# Fitting a minibinder to a Trichoderma SSCRP protein

This site on the SSCRP protein from Trichoderma mixes hydrophobic side chains on strands with charged groups and loops rich in glycine and serine. A binder has to cover the greasy surface while satisfying the polar groups beside it.

Target sequence: MKARAAIALVAGLLANTSTAQTSLGELSFGSPQCGSGKLNNINAADCNTAIPQLLAAHCSGGVCSIPAATGGALESAISVLVGKCEVFIGAFADGKAVTFNEDSVQQAFPGFISQCLATSGGFGSPILISTDGVIRLVISNGQSGGG

Starting binder, 94 residues: MEKISVEFLNSKGLSEEEKERMKEEAKRVIKKVIKEEFGEEVLERKEIEILIVNNGRQLIAKFDDVMLDVLIKGNRLLIRKFLPDGKVIVIERR

Predicted complex (target, then binder):
């Protein structure tokens, strides 16, 4: 009986082992960028509904995840739309997947909303940027579109 | 004729030469975007405030009731137009 040497070469190149995920941990935020627009139709109550839904959909064990962008996009993002409020969290990290602490954004949203949406003369759509420039929180009336 | 002011969100660790270079580039990028998306008359007639973020890789610009958020990677721009009625329009340019 001839024994054949079975060469089981397992290719050691696991393509997904080099995929970077950026873990940011705790975030700090600068001042909100609110404008002076007076035709704002973003509904703050809808925003207060949207935020828990966004966090519930994308956070687990106190950590939120933004999946990697596709198609070479510059920004990875998560969002949810409720009524007249779309809540968006974007990461400018070369399209990579990003994680961060849920508490950081959960604690930031109430002040962001009250400062920019409750004040007459604010921008119609505010933005809040983390101090490292990577994470941005954006609120719109849900009529956002791609170019 | 142009009334453009430029500030940094965070200029820690930047020399005066680096700041000046970044301000000129920010003006160049924002003027291009405003000309293409809103028209030359905005540059001629409006006060424009520019905020440099993320070492110049992100720019916030405000004029009238409009805000722009411009992300820069190489020759690619991701432009958010924050309109007075709460719409956000996203455009990518090269």
């Amino acid at each position: 009986m001839k024994a054949r040497a079975a060469i089981a070469l397992v290719a050691g190149l696991l393509a997904n082992t080099s995929t970077a995920q950026t873990s940011l941990g705790e975030l700090s935020f600068g001042s909100p960028q609110c404008g002076s627009g007076k035709l704002n139709n973003i509904n703050a109550a809808d925003c207060n509904t949207a935020i828990p839904q966004l966090l519930a959909a994308h956070c687990s064990g106190g950590v939120c995840s933004i999946p990697a962008a596709t198609g070479g996009a510059l920004e990875s993002a998560i969002s949810v739309l409720v009524g007249k409020c779309e809540v968006f969290i974007g990461a400018f990290a070369d399209g990579k997947a990003v994680t961060f602490n849920e508490d950081s954004v959960q604690q930031a949203f109430p002040g962001f909303i009250s400062q920019c949406l409750a004040t007459s003369g604010g921008f119609g759509s505010p933005i809040l940027i983390s101090t490292d420039g990577v994470i941005r929180l954006v609120i719109s009336n849900g009529q956002s579109g791609g170019g | 004729m142009e009334k453009i002011s430029v500030e940094f969100l965070n200029s820690k660790g930047l020399s005066e030469e680096e700041k000046e270079r970044m301000k000129e580039e920010a003006k160049r990028v924002i003027k291009k975007v405003i000309k293409e998306e809103f028209g030359e008359e905005v540059l001629e007639r409006k006060e424009i405030e520019i905020l440099i973020v993320n070492n110049g890789r992100q720019l916030i610009a405000k004029f009238d009731d409009v805000m722009l958020d411009v992300l820069i990677k190489g020759n690619r721009l991701l432009i958010r137009k924050f309109l007075p009625d709460g719409k956000v329009i996203v455009i990518e340019r090269r």

All structures and binding effects here are computed and would need experiments to confirm them. Each step mutates the parent sequence, meaning the best binder so far.

## Step 1

Does mutating methionine 67 to histidine and phenylalanine 82 to threonine compromise predicted binding relative to the parent sequence?

Yes, severely, and no reliable complex emerges. In the parent, both residues lie on strands and rest against target Ile127, with Met67 also reaching target Gln33 and Phe82 reaching target Ser125 and Val138. More polar replacements probably cover this hydrophobic patch poorly, though their effects cannot be separated.

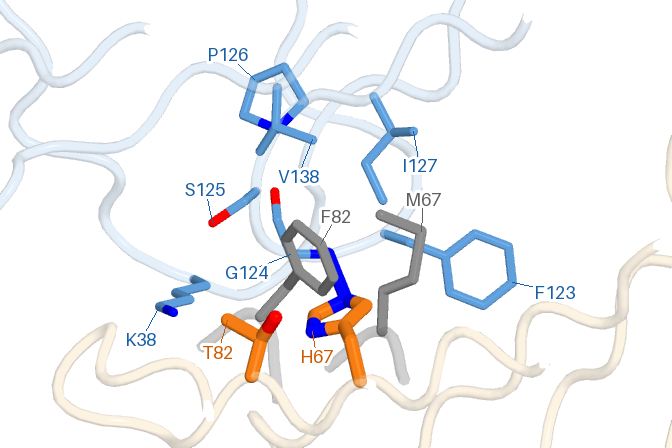
Methionine 67 to histidine and phenylalanine 82 to threonine near target Ser125, Ile127 and Val138, with old side chains gray, new ones orange and the target blue. Dashes in these pictures mark polar contacts in a single prediction; a bond that most other predictions lack is treated as absent in the text.

## Step 2

How would you describe the predicted impact of asparagine 54 to lysine and lysine 87 to threonine?

Positive, and both mutations are kept. Loop residue 54 still touches target Gly133, and strand residue 87 still touches target Gln143. Elsewhere, binder Ile60 gains target Ile127 and binder Leu78 gains target Leu74, while a salt bridge to target Asp94 disappears. The added hydrophobic packing may explain the gain.

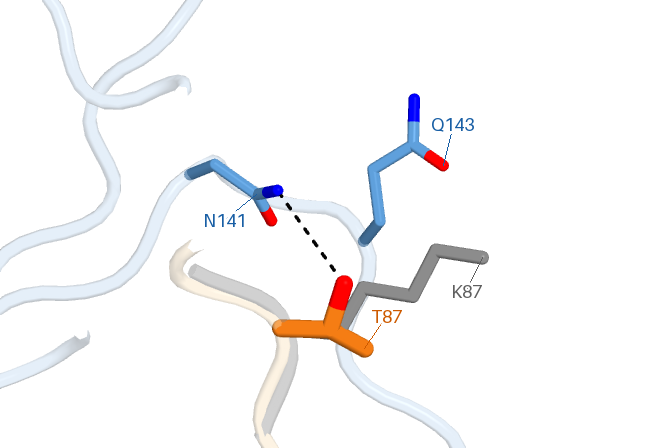
Lysine 87 to threonine beside target Asn141 and Gln143.

## Step 3

Tell me plainly: are leucine 51 to tyrosine and lysine 62 to glutamate predicted to help or harm binding?

They harm it greatly, so the parent stays. Both original strand residues touch target Gln33, Lys62 through a hydrogen bond. Tyr51 finds no lasting partner and Glu62 only grazes target Ser36. Packing on target Ile129 also recedes. Glutamate cannot donate lysine's hydrogen bond, which may contribute.

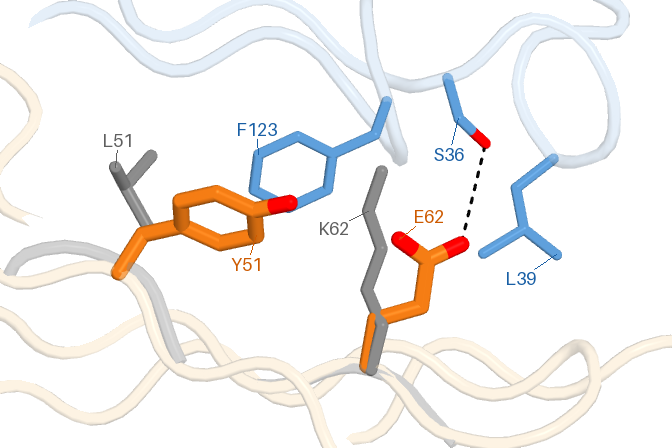
Lysine 62 to glutamate and leucine 51 to tyrosine near target Ser36, Leu39 and Phe123, with the old binder laid onto the new pose.

## Step 4

Would phenylalanine 82 to leucine tighten or loosen the modelled grip on the target?

Tighten it, and Leu82 is carried forward. It keeps target Ser125 and Ile127 and trades Val138 for Pro126. Binder Gln58 also gains packing on target Phe92 and a hydrogen bond to the target Gly133 backbone. A smaller, branched hydrophobe seems to let the binder settle better.

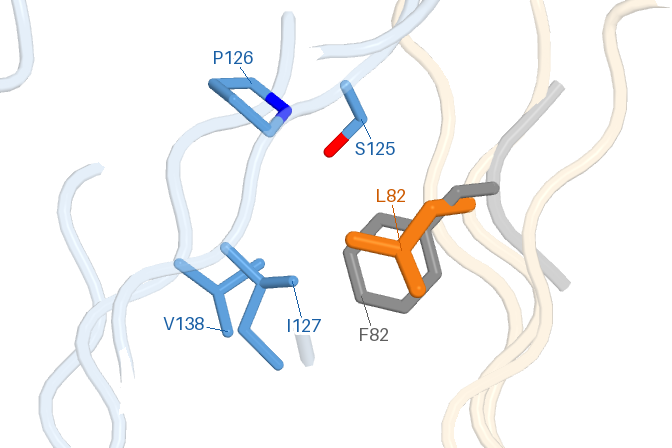
Phenylalanine 82 to leucine among target Ser125, Pro126, Ile127 and Val138.

## Step 5

Does valine 88 to isoleucine leave predicted binding unchanged?

No, it goes down, and valine stays. This strand position keeps target Ser140 but exchanges Gly147 for Ser125. Binder Gln58 loses its new contacts with target Phe92 and Gly133, suggesting that the extra bulk shifts the binder.

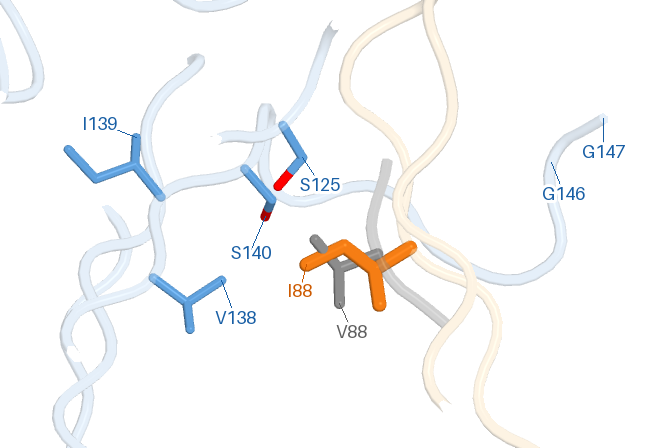
Valine 88 to isoleucine near target Ser125, Ser140 and Gly147.

## Step 6

Is predicted binding diminished by leucine 51 to tyrosine, leucine 82 to phenylalanine and threonine 87 to lysine?

Yes, so the parent stands. Tyr51 gives up a faint contact with target Gln33, Lys87 keeps target Gln143, and Phe82 trades target Pro126 for Val138. Binder Leu83 loses its backbone hydrogen bond to target Ser125. The result agrees with step 4's preference for leucine, without isolating it.

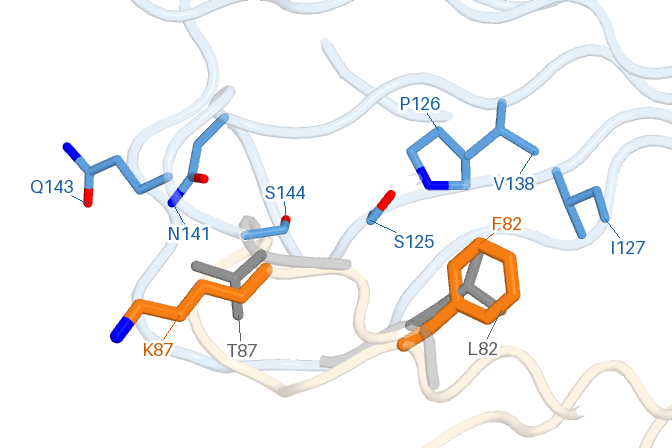
Leucine 82 to phenylalanine and threonine 87 to lysine near target Ser125, Ile127 and Gln143.

## Step 7

Do glutamine 58 to valine and leucine 83 to glutamate compromise predicted binding?

Yes, badly: the variant has no dependable pose and is dropped. Valine cannot make Gln58's side-chain hydrogen bonds to target Gly133 and Arg136. Leu83 binds target Ser125 through its backbone, which glutamate could also do, although the new charge might unsettle that strand. Either mutation could be responsible.

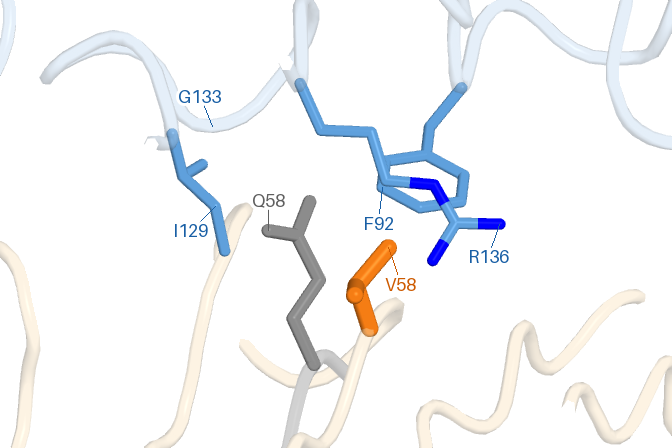
Glutamine 58 to valine near target Phe92, Gly133 and Arg136.

## Step 8

What impact would you expect from glutamine 58 to valine, methionine 67 to isoleucine and valine 88 to isoleucine?

A positive one in the prediction, and all three are adopted. Val58 keeps target Phe92 without the hydrogen bonds, and binder Lys54 now packs there too. Ile67 keeps target Gln33 and swaps Ile127 for Cys34, while Ile88 retains target Ser140.

Val58 is evidently tolerable here, which turns suspicion in step 7 toward Glu83. Ile88 alone lowers predicted binding, so either its companions outweigh it or its effect depends on them.

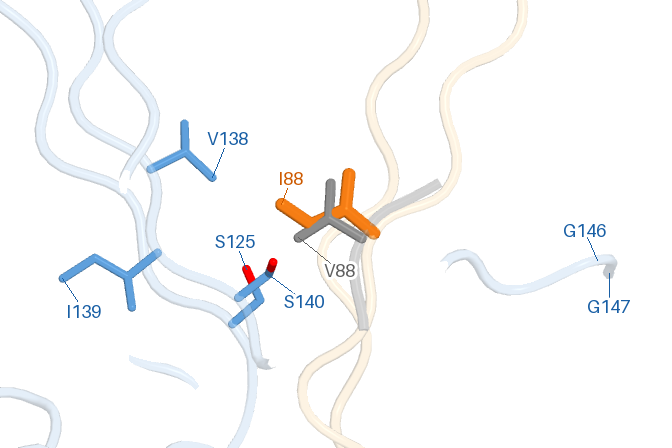
Valine 88 to isoleucine beside target Val138 and Ser140.

## Step 9

Are leucine 82 to lysine and glycine 86 to proline predicted to help or harm?

They harm binding severely, leaving no credible complex, and are discarded. Lysine would bring a charge to Leu82's place against target Pro126 and Ile127. Gly86 shares a backbone hydrogen bond with target Asn141, a pairing that rigid proline, lacking an amide hydrogen, could disrupt.

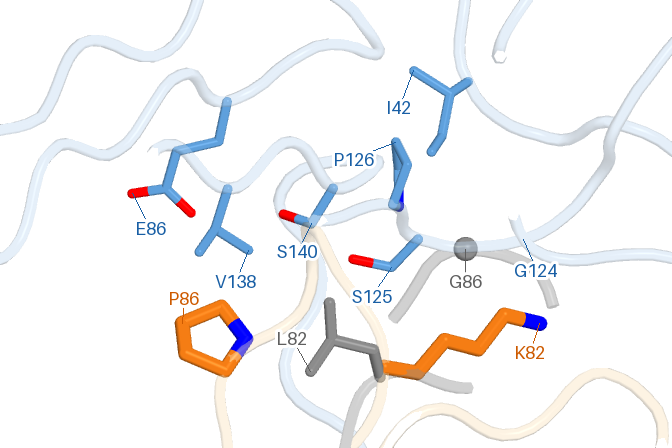
Leucine 82 to lysine and glycine 86 to proline near target Ser125, Pro126 and Ser140, with the variant laid onto the earlier pose.

## Step 10

Would arginine 57 to lysine, leucine 71 to isoleucine and isoleucine 89 to glutamate tighten or loosen the modelled grip?

Loosen it, so none is kept. Loop residue 57 still brushes target Phe92, and residue 89 still meets target Gly145. Strand residue 71 holds target Phe92 and Arg136 but loses Glu75, perhaps because isoleucine branches closer to the backbone. These small changes leave the cause uncertain.

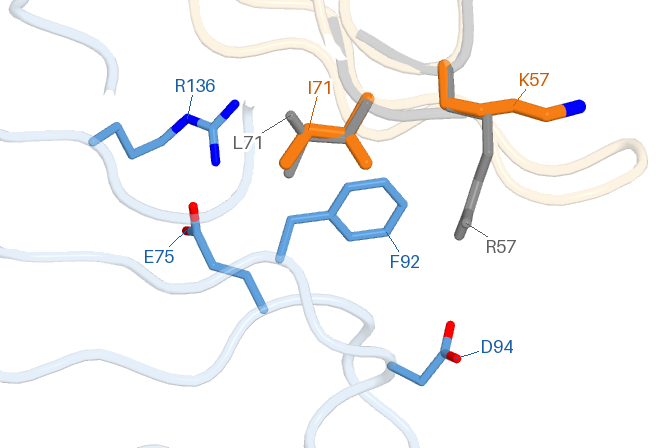
Leucine 71 to isoleucine and arginine 57 to lysine near target Glu75, Phe92 and Arg136.

## Step 11

Is predicted binding unchanged by arginine 80 to proline and leucine 83 to valine?

No, it falls steeply, with no trustworthy pose, and the parent remains. Arg80 forms a salt bridge with target Glu75 and lies against target Phe88 and Val138. Proline removes that charge and reach, and could distort the strand that pairs residue 83 with target Ser125. Valine's share is unknown.

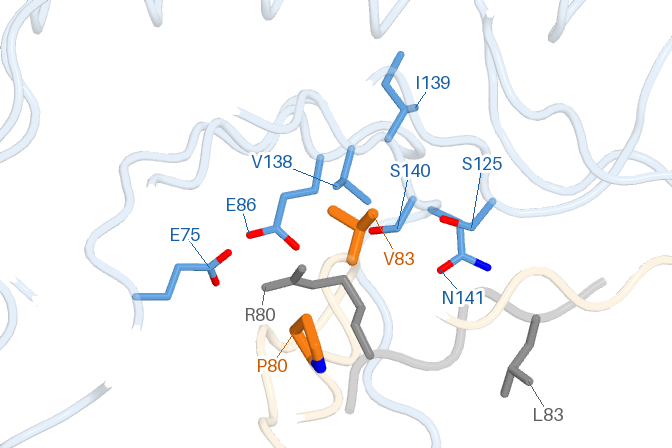
Arginine 80 to proline and leucine 83 to valine near target Glu75, Ser125 and Val138, with the variant laid onto the earlier pose.

## Step 12

Is predicted binding diminished by aspartate 65 to glutamate and leucine 77 to lysine?

No, it is enhanced, and this becomes the parent sequence. Loop residue 65 loses its hydrogen bond to target Ser36 and now only skims Ser36 and Gly37. Lys77 grazes target Leu74, where leucine had no stable contact. Neither change explains the gain, but neighboring binder Leu78 now packs against target Leu74 and Glu75, which may help.

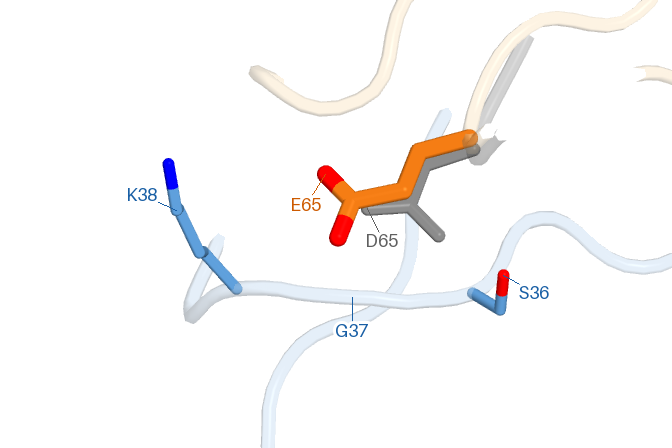
Aspartate 65 to glutamate beside target Ser36, Gly37 and Lys38.

## Step 13

Do lysine 62 to leucine and arginine 76 to tryptophan compromise predicted binding?

Yes, drastically; no convincing complex forms, and the parent is retained. Lys62 hydrogen-bonds to the backbone of target Cys34, and Arg76 to that of target Gly72 while resting on target Leu74. Leucine has no side-chain donor, and tryptophan offers very different geometry, so both anchors are probably at risk.

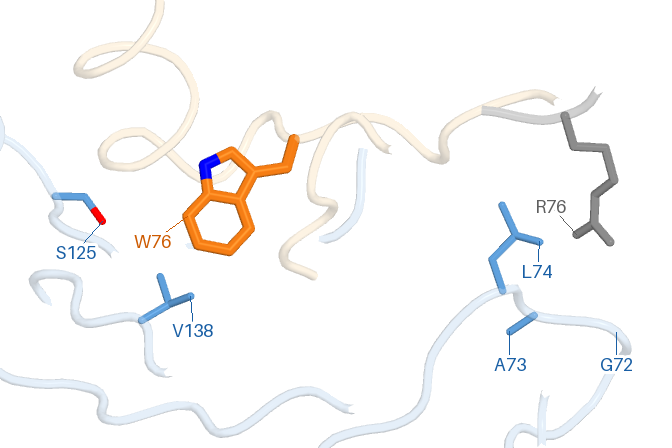
Arginine 76 to tryptophan near target Gly72, Ala73 and Leu74, with the variant laid onto the earlier pose.

## Step 14

How would you describe the predicted impact of arginine 76 to tyrosine?

Strongly negative, again without a reliable pose, so arginine stays. This single mutation shows that position 76 matters in itself. Arginine's long, flexible chain can apparently lie along target Leu74 and still reach the Gly72 backbone, which a stiff aromatic group may not manage.

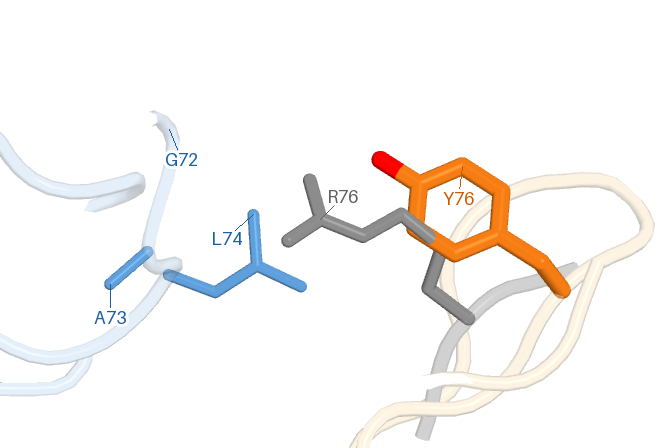
Arginine 76 to tyrosine beside target Gly72, Ala73 and Leu74.

## Step 15

Plainly, are aspartate 69 to glutamine, leucine 82 to tyrosine and glycine 86 to tyrosine expected to help or harm?

They harm predicted binding greatly, with no settled pose, and are rejected. Neutral glutamine cannot keep strand residue Asp69's salt bridge with target Arg136. The tyrosines may crowd target Ile127 and the backbone pairing at target Asn141. No single culprit can be picked out.

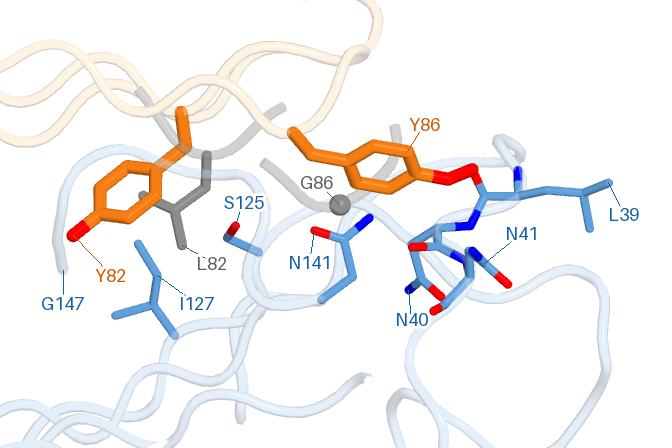
Glycine 86 to tyrosine and leucine 82 to tyrosine near target Ser125, Ile127 and Asn141.

## Step 16

Would glutamate 65 to arginine, leucine 78 to lysine and leucine 82 to methionine tighten or loosen the modelled grip?

Loosen it sharply; the pose becomes unreliable and the parent stands. Position 65 reverses charge where contact is faint. Lysine replaces Leu78's hydrophobic cover on target Leu74, and methionine replaces Leu82's branched shape on target Ile127 and Val138. Lost packing is plausible but unproven.

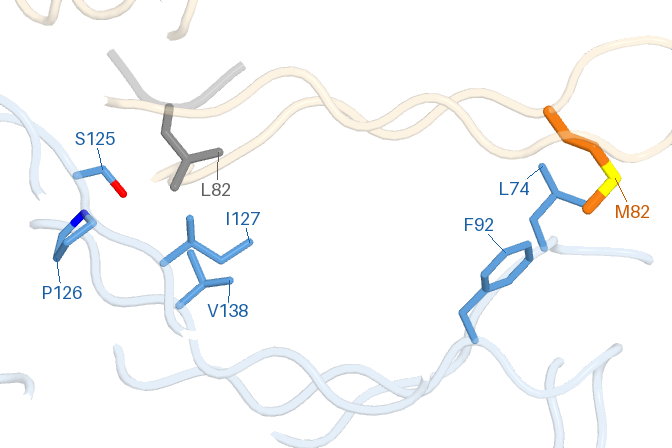
Leucine 82 to methionine near target Pro126, Ile127 and Val138, with the variant laid onto the earlier pose.

## What this target wants

The best design comes from step 12 and includes the mutations of steps 2, 4 and 8. It is predicted to bind far better than the start, with a confidently modelled interface.

Final binder: MEKISVEFLNSKGLSEEEKERMKEEAKRVIKKVIKEEFGEEVLERKEIEILIVKNGRVLIAKFDEVILDVLIKGNRKLIRKLLPDGTIIVIERR

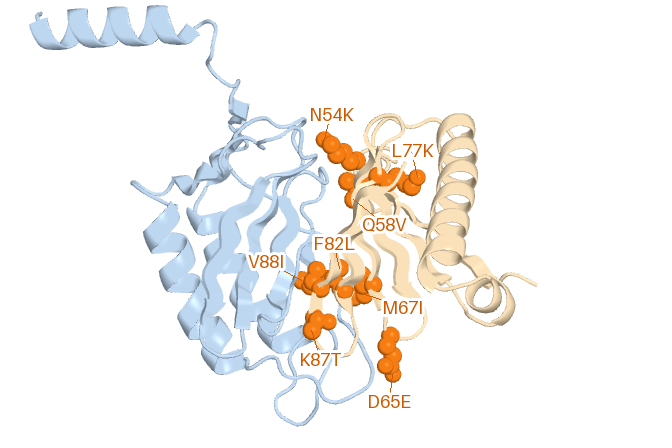
The final complex, with the target pale blue, the binder pale orange and side chains that differ from the start as orange spheres.

The predictions favor medium-sized aliphatic side chains on the binder's strands. Leu82 covers target Pro126, Ile127 and Val138, Val58 and Leu71 meet target Phe92, and Leu78 meets target Leu74. Ile67 and Ile88 are supported only in combination with Val58.

Around this packing, the models favor binder Arg76 reaching the target Gly72 backbone, Lys62 reaching the target Cys34 backbone, and salt bridges from Arg80 to target Glu75 and Asp69 to target Arg136. Binder Leu83 and Gly86 supply backbone pairing with target Ser125 and Asn141.

The clearest things to avoid are aromatics at 76 and phenylalanine in place of Leu82, where single mutations provide evidence. Combined mutations also caution against polar residues at 82, prolines in the contacting strands, and removing the charges at 62, 69 and 80.